The surface this nanobody covers on the stress-response A/B barrel domain-containing protein is largely helical, with strands running alongside, and it mixes charged side chains with hydrophobic ones. Every structure and outcome here is a computed prediction, untested by experiment.

The target sequence: MSDRFVVFVTIVPKTPEQQKDVVQLLHDVRPAWLALPGSLSHDVGTAKDGDELGTVYLTEIYSSPQGLTDFSKIPEHDQMKEKLMPIIQADKLVITQVVTNGEFSK

The starting nanobody: QVQLQESGGGLVQPGGSLRLSCAASGFTLSMHAMSWVRQAPGEGREWVSGIDSFEGATDYADSVKGRFTIARDNVKNTLYLLMDSLKSDDTAVYYCAKGRKFSILEDLSDFDSWGQGTQVTVSS

Numbering runs sequentially along each chain and follows no antibody scheme. At the start, the binder's CDR2 reaches from the target's helices to its strand residue Gln97, CDR3 lies along the target from Ser72 to Met85, and CDR1 meets target Met85 and Ala90. All edits are to the binder, each candidate being made from the best design so far.

Ala57 to Met with Ser103 to His is predicted to bind far worse. Ala57 originally rests against target Leu68, while Ser103 hydrogen-bonds to target Ser72, His77 and Asp78. Larger side chains may not fit, but the edited nanobody has no reliable placement to inspect.

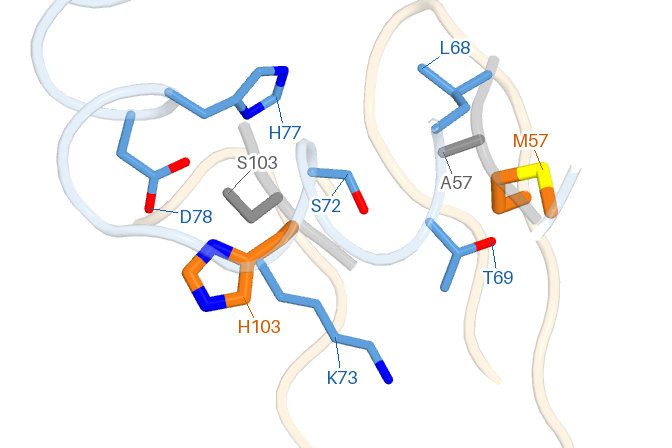
Ser103 to His and Ala57 to Met, with old side chains in gray, new ones in orange, and target residues including Leu68, His77 and Asp78 in blue. The close-ups each come from a single predicted structure, whose polar contacts are dashed; only those that persist from model to model count as bonds in the text.

Ser30 to Ile, Asp52 to Asn, Ala57 to Asn and Ile104 to Leu are together expected to hurt badly. Asn52 lacks the charge that pairs Asp52 with target Lys81, a plausible cost, though the docking becomes too uncertain to blame any one edit.

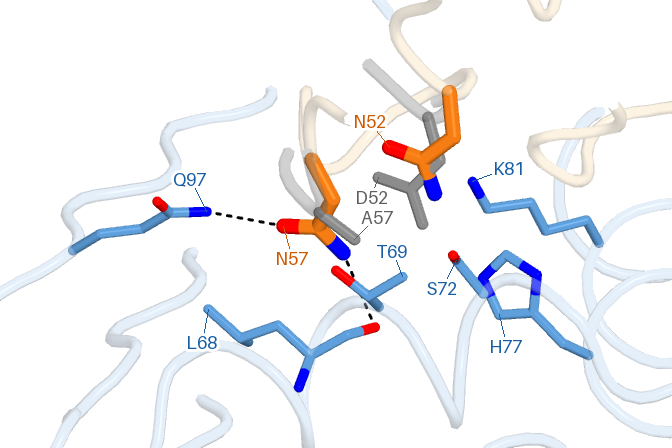
Ala57 to Asn and Asp52 to Asn, near target Leu68, Ser72 and Lys81.

The candidate with Thr28 to Asn, Ser53 to Thr, Gly56 to Phe and Thr58 to Tyr is predicted to bind worse. Phe56 reaches target Ile95, but positions 53 and 58 lose their backbone hydrogen bonds to target Lys81 and Thr69, and binder Glu55 loses its salt bridge to that lysine. The added packing apparently cannot repay these polar losses.

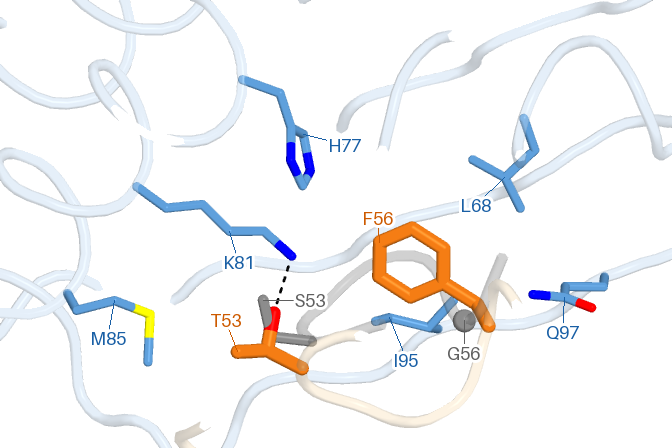
Gly56 to Phe and Ser53 to Thr, with target Lys81, Ile95 and Gln97.

Ala33 to Met with Phe54 to Met is expected to help, and both are carried forward. Met54 keeps the ring's contacts with target Lys81, Met85 and Leu93 and adds Leu84, although binder Asp52 and Ser103 give up some hydrogen bonding. A flexible chain may suit this hydrophobic patch better than a rigid ring. Position 33 stays off the target, but an indirect contribution remains possible.

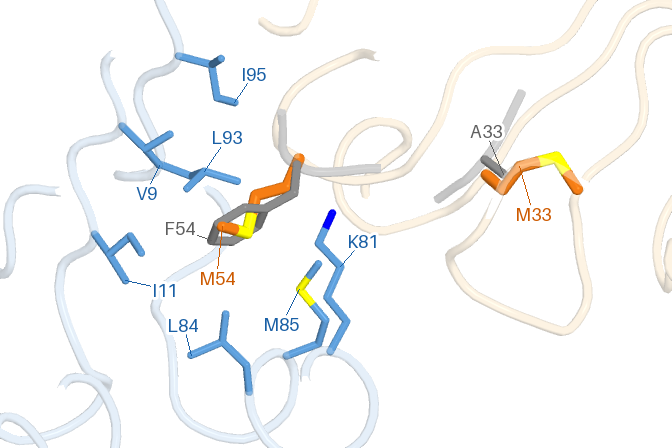
Phe54 to Met and Ala33 to Met, with target Lys81, Leu84, Met85 and Leu93.

Asp52 to Tyr makes predicted binding far worse. The aspartate sits against target Ser72, hydrogen-bonds to His77 and pairs with Lys81. With tyrosine no dependable complex emerges, suggesting that this polar site cannot take a bulky neutral ring.

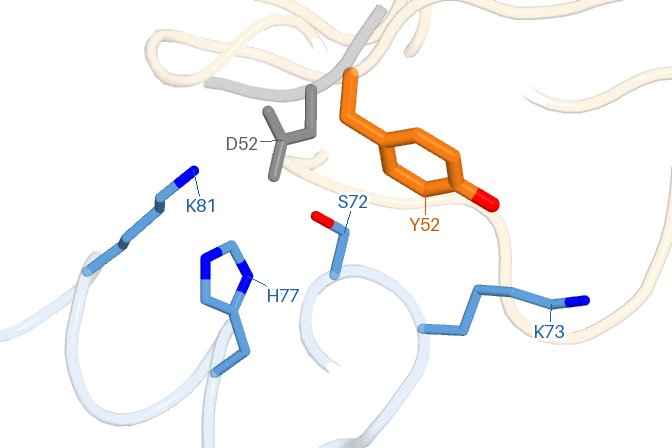
Asp52 to Tyr, beside target Ser72, His77 and Lys81.

Gly56 to Thr with Ser103 to Gln is expected to hurt. Thr56 retains the backbone bond to target Gln97. Gln103 trades serine's hydrogen bonds with target Ser72 and His77 for one to the Lys73 backbone, perhaps because the longer chain overshoots, though either edit could be responsible.

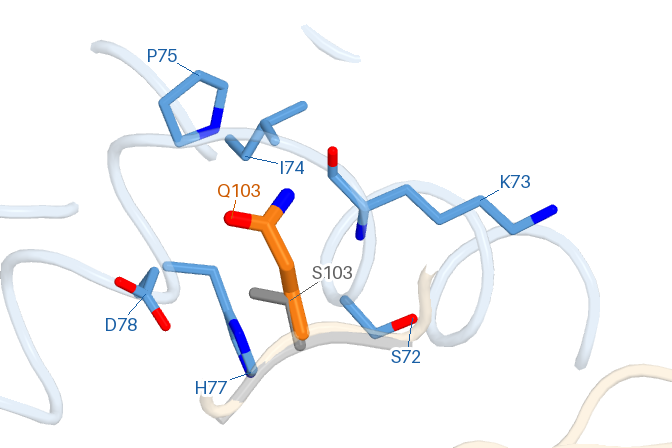
Ser103 to Gln, among target Ser72, Lys73, His77 and Asp78.

With Ser53 to Met, Glu55 to Asp, Gly56 to Leu and Ile104 to Asn, the nanobody is predicted to bind far worse. It shifts on the target, and positions 53 and 55 both let go of target Lys81. The shorter Asp55 bonds to target Ser72 and His77 instead, while Asn104 abandons isoleucine's packing against target Ser72 and Lys73.

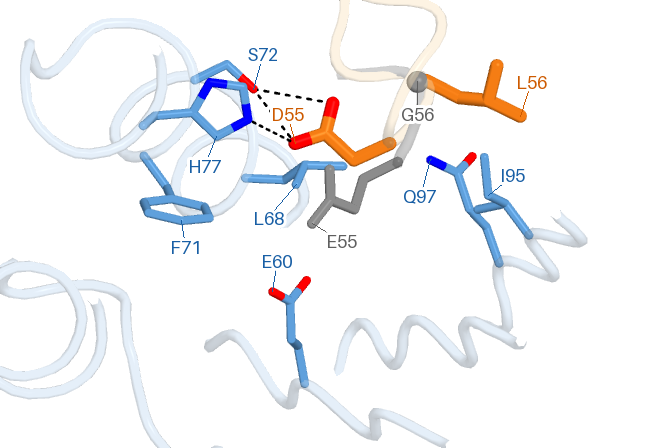
Glu55 to Asp and Gly56 to Leu, with target Ser72, His77, Ile95 and Gln97.

Gly56 to Ser plus Phe102 to Tyr is expected to hurt. Both positions keep their partners, target Gln97 for the first and target Asp78, Lys81, Glu82 and Met85 for the second, so the contacts do not explain the decline.

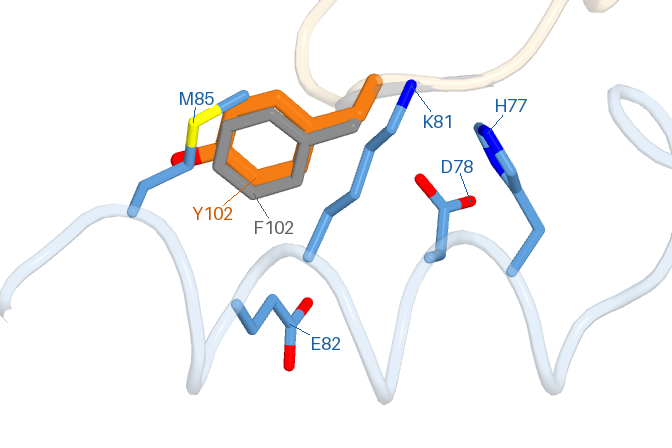
Phe102 to Tyr, with target Asp78, Lys81, Glu82 and Met85.

The Asp52 to Ser candidate is predicted to bind worse. Serine only grazes target Ser72 and loses the links to His77 and Lys81. Since a small replacement also costs something, aspartate's charge and reach probably matter along with its compactness.

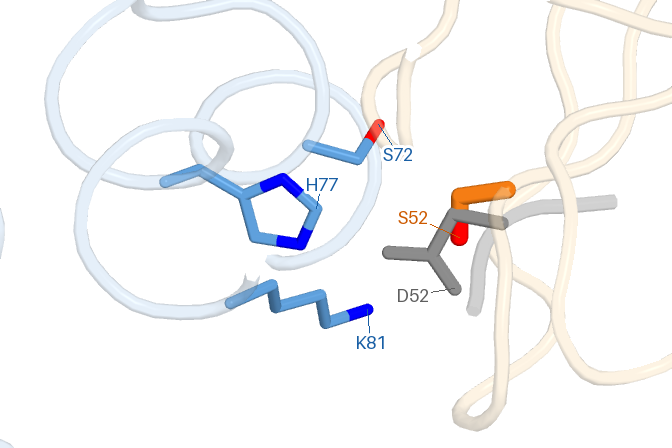
Asp52 to Ser, beside target Ser72, His77 and Lys81.

Ser30 to Ile, on its own, is expected to help and joins the best design so far. Where serine hardly reaches target Leu93, isoleucine settles against it, probably burying more hydrophobic surface. The same edit appeared earlier in a poor combination, which shows how a group can conceal a useful change.

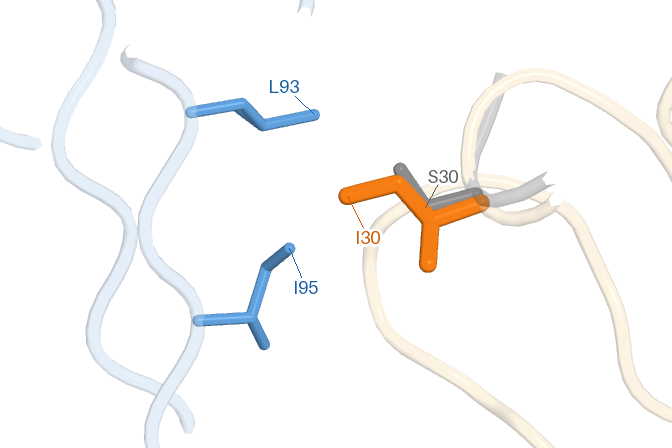
Ser30 to Ile, near target Leu93 and Ile95.

Thr28 to Ile, Ile30 to Thr, Asp59 to Gly and Phe102 to Pro make predicted binding much worse. Ile28 gains target Asp91, but Thr30 largely releases target Leu93, Gly59 forfeits the salt bridge to target Lys73, and Pro102 no longer covers target Glu82 and Met85. Proline, which has no amide hydrogen, also loses the backbone bond to target Asp78.

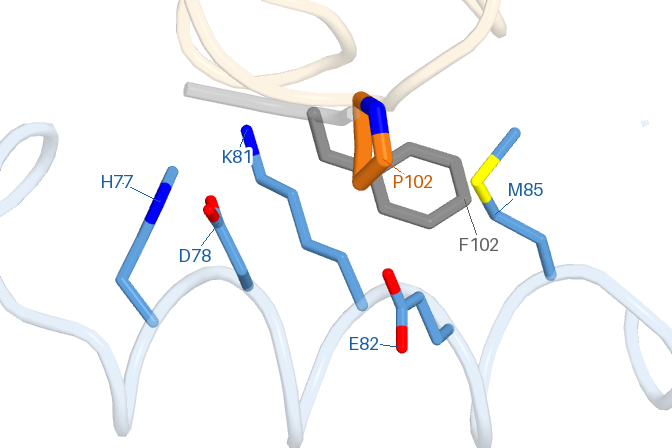
Phe102 to Pro, with target Asp78, Lys81, Glu82 and Met85.

Met31 to Glu, Ser53 to Ala, Gly99 to Ala and Leu105 to Thr give a candidate predicted to bind better, and all are kept. Glu31 retains only target Ala90, leaving Met85 and Ile88, while Ala53 keeps just the backbone bond to target Lys81. Positions 99 and 105 make no lasting contact. Elsewhere, binder Ile30 gains target Ile95, and binder Asp52 and Ile104 regain hydrogen bonds to target Ser72. The loops may simply seat better, with no single edit earning the credit.

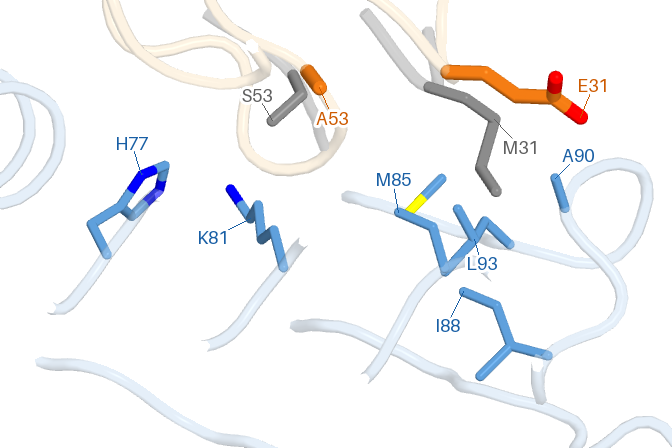
Met31 to Glu and Ser53 to Ala, with target Lys81, Met85, Ile88 and Ala90.

Gly56 to Tyr is expected to hurt greatly. The ring meets target Ile95 and the backbone bond to Gln97 survives, but binder Ile30 loses that same Ile95, and binder Glu55 comes away from target Val7 and Leu68. A side chain here seems to disturb its neighbours, or a loop shape that glycine permits.

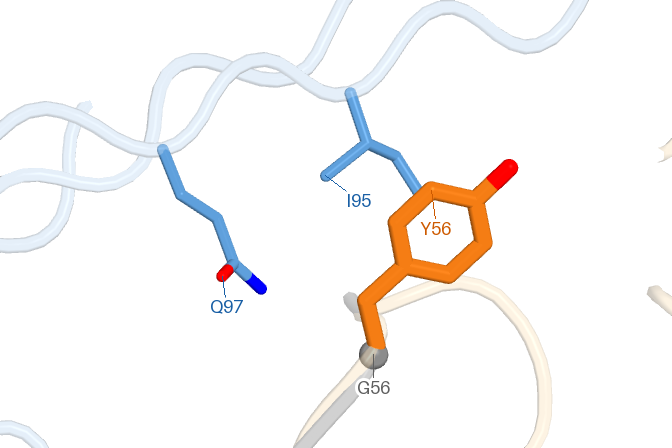
Gly56 to Tyr, beside target Ile95 and Gln97.

Combining Gly56 to Met, Ala57 to Phe, Asp59 to Glu and Ser103 to Asn gives far worse predicted binding. Each enlarges a residue already touching the target, at Gln97, Leu68, Lys73 and Asp78 respectively. Crowding is plausible, but no trustworthy binding arrangement is available to confirm it.

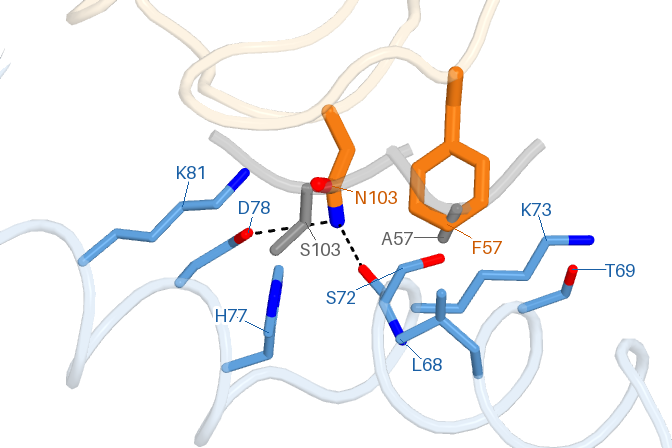
Ser103 to Asn and Ala57 to Phe, with target Leu68, Ser72, His77 and Asp78.

Gly56 to Asn with Asp59 to Gln is expected to hurt severely. Asn56 holds the backbone bond to target Gln97, and Gln59 still touches target Thr69 but cannot form the salt bridge to Lys73. Losing the charge and losing the glycine may both contribute.

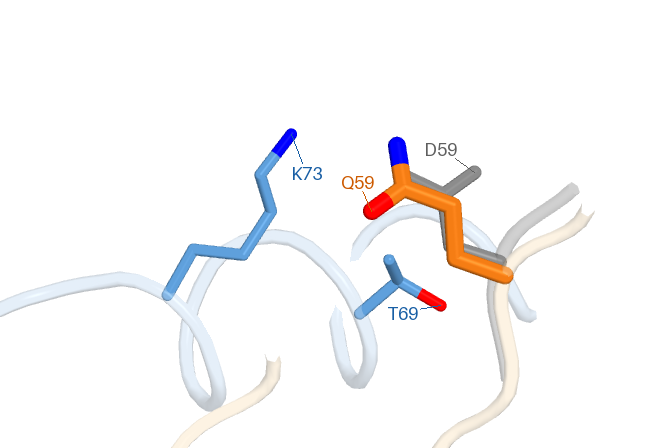
Asp59 to Gln, near target Thr69 and Lys73.

The candidate with Gly56 to Phe and Ile104 to Leu is predicted to bind worse. Leu104 stays on target Ser72 and swaps Lys73 for Thr69. Phe56 takes up target Ile95 as binder Ile30 loses it, echoing the tyrosine, although the leucine's share cannot be separated.

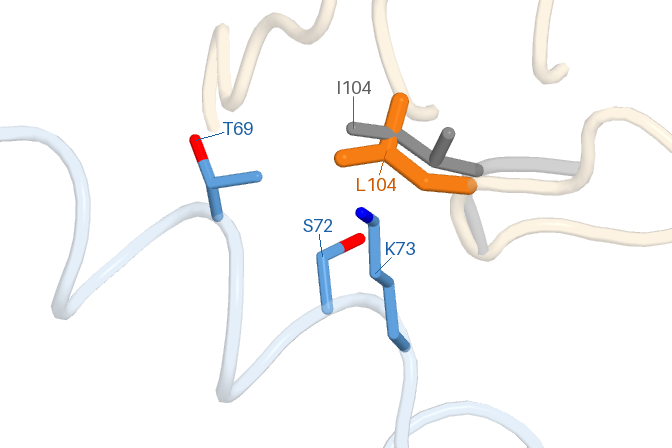
Ile104 to Leu, with target Thr69, Ser72 and Lys73.

Asp52 to Tyr with Thr58 to Asn is expected to hurt heavily. Beforehand, Asp52 hydrogen-bonds to target Ser72 and Thr58 has a backbone bond to target Thr69. Afterwards the nanobody cannot be placed with confidence, as happened with Tyr52 alone.

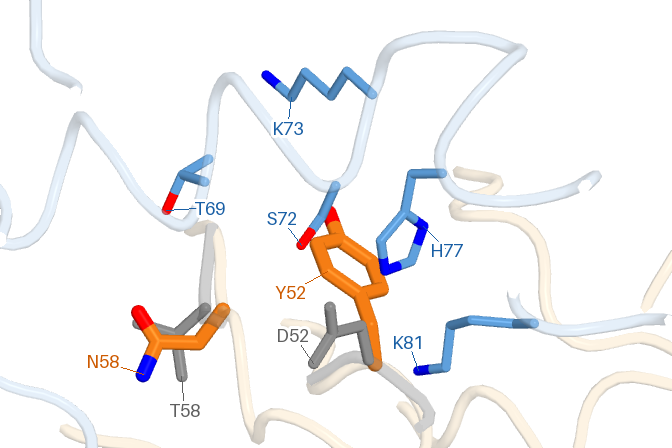
Asp52 to Tyr and Thr58 to Asn, with target Thr69, Ser72 and Lys81.

The best design overall carries Ser30 to Ile, Met31 to Glu, Ala33 to Met, Ser53 to Ala, Phe54 to Met, Gly99 to Ala and Leu105 to Thr. It is predicted to bind far better than the start, with a confidently modelled interface.

Its sequence: QVQLQESGGGLVQPGGSLRLSCAASGFTLIEHMMSWVRQAPGEGREWVSGIDAMEGATDYADSVKGRFTIARDNVKNTLYLLMDSLKSDDTAVYYCAKARKFSITEDLSDFDSWGQGTQVTVSS

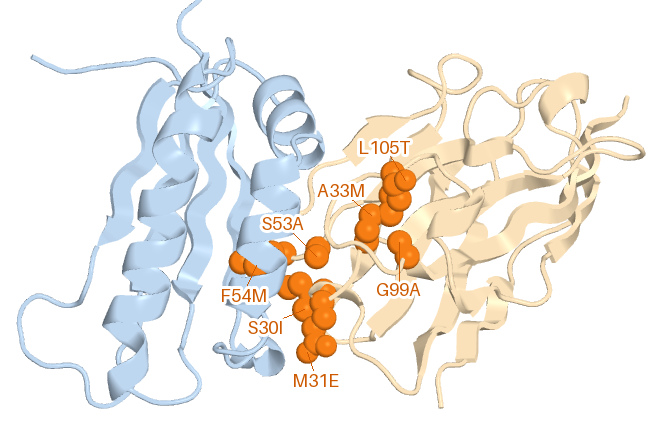
The final complex, with the target pale blue, the binder pale orange and side chains that differ from the start as orange spheres.

Against this target, the predictions favor aliphatic side chains on the hydrophobic patch: binder Ile30 on target Leu93 and Ile95, and probably binder Met54 among target Ile11, Leu84, Met85 and Leu93. They favor acidic residues facing the polar helical surface, with binder Asp52 at target Ser72, Glu55 paired with target Lys81 and Asp59 with target Lys73, though only Asp52 is tested alone. In CDR3 they favor keeping an aromatic Phe102 across target Lys81, Glu82 and Met85, a small polar Ser103 at target His77 and Asp78, and a hydrophobic Ile104 against target Ser72 and Lys73. They disfavor replacing binder Asp52, removing the charge at 59 and, on the evidence of combined edits, enlarging 57 or 103. Binder position 56 is best left as glycine, since every candidate that replaces it is predicted to bind worse, even when the new side chain adds a contact.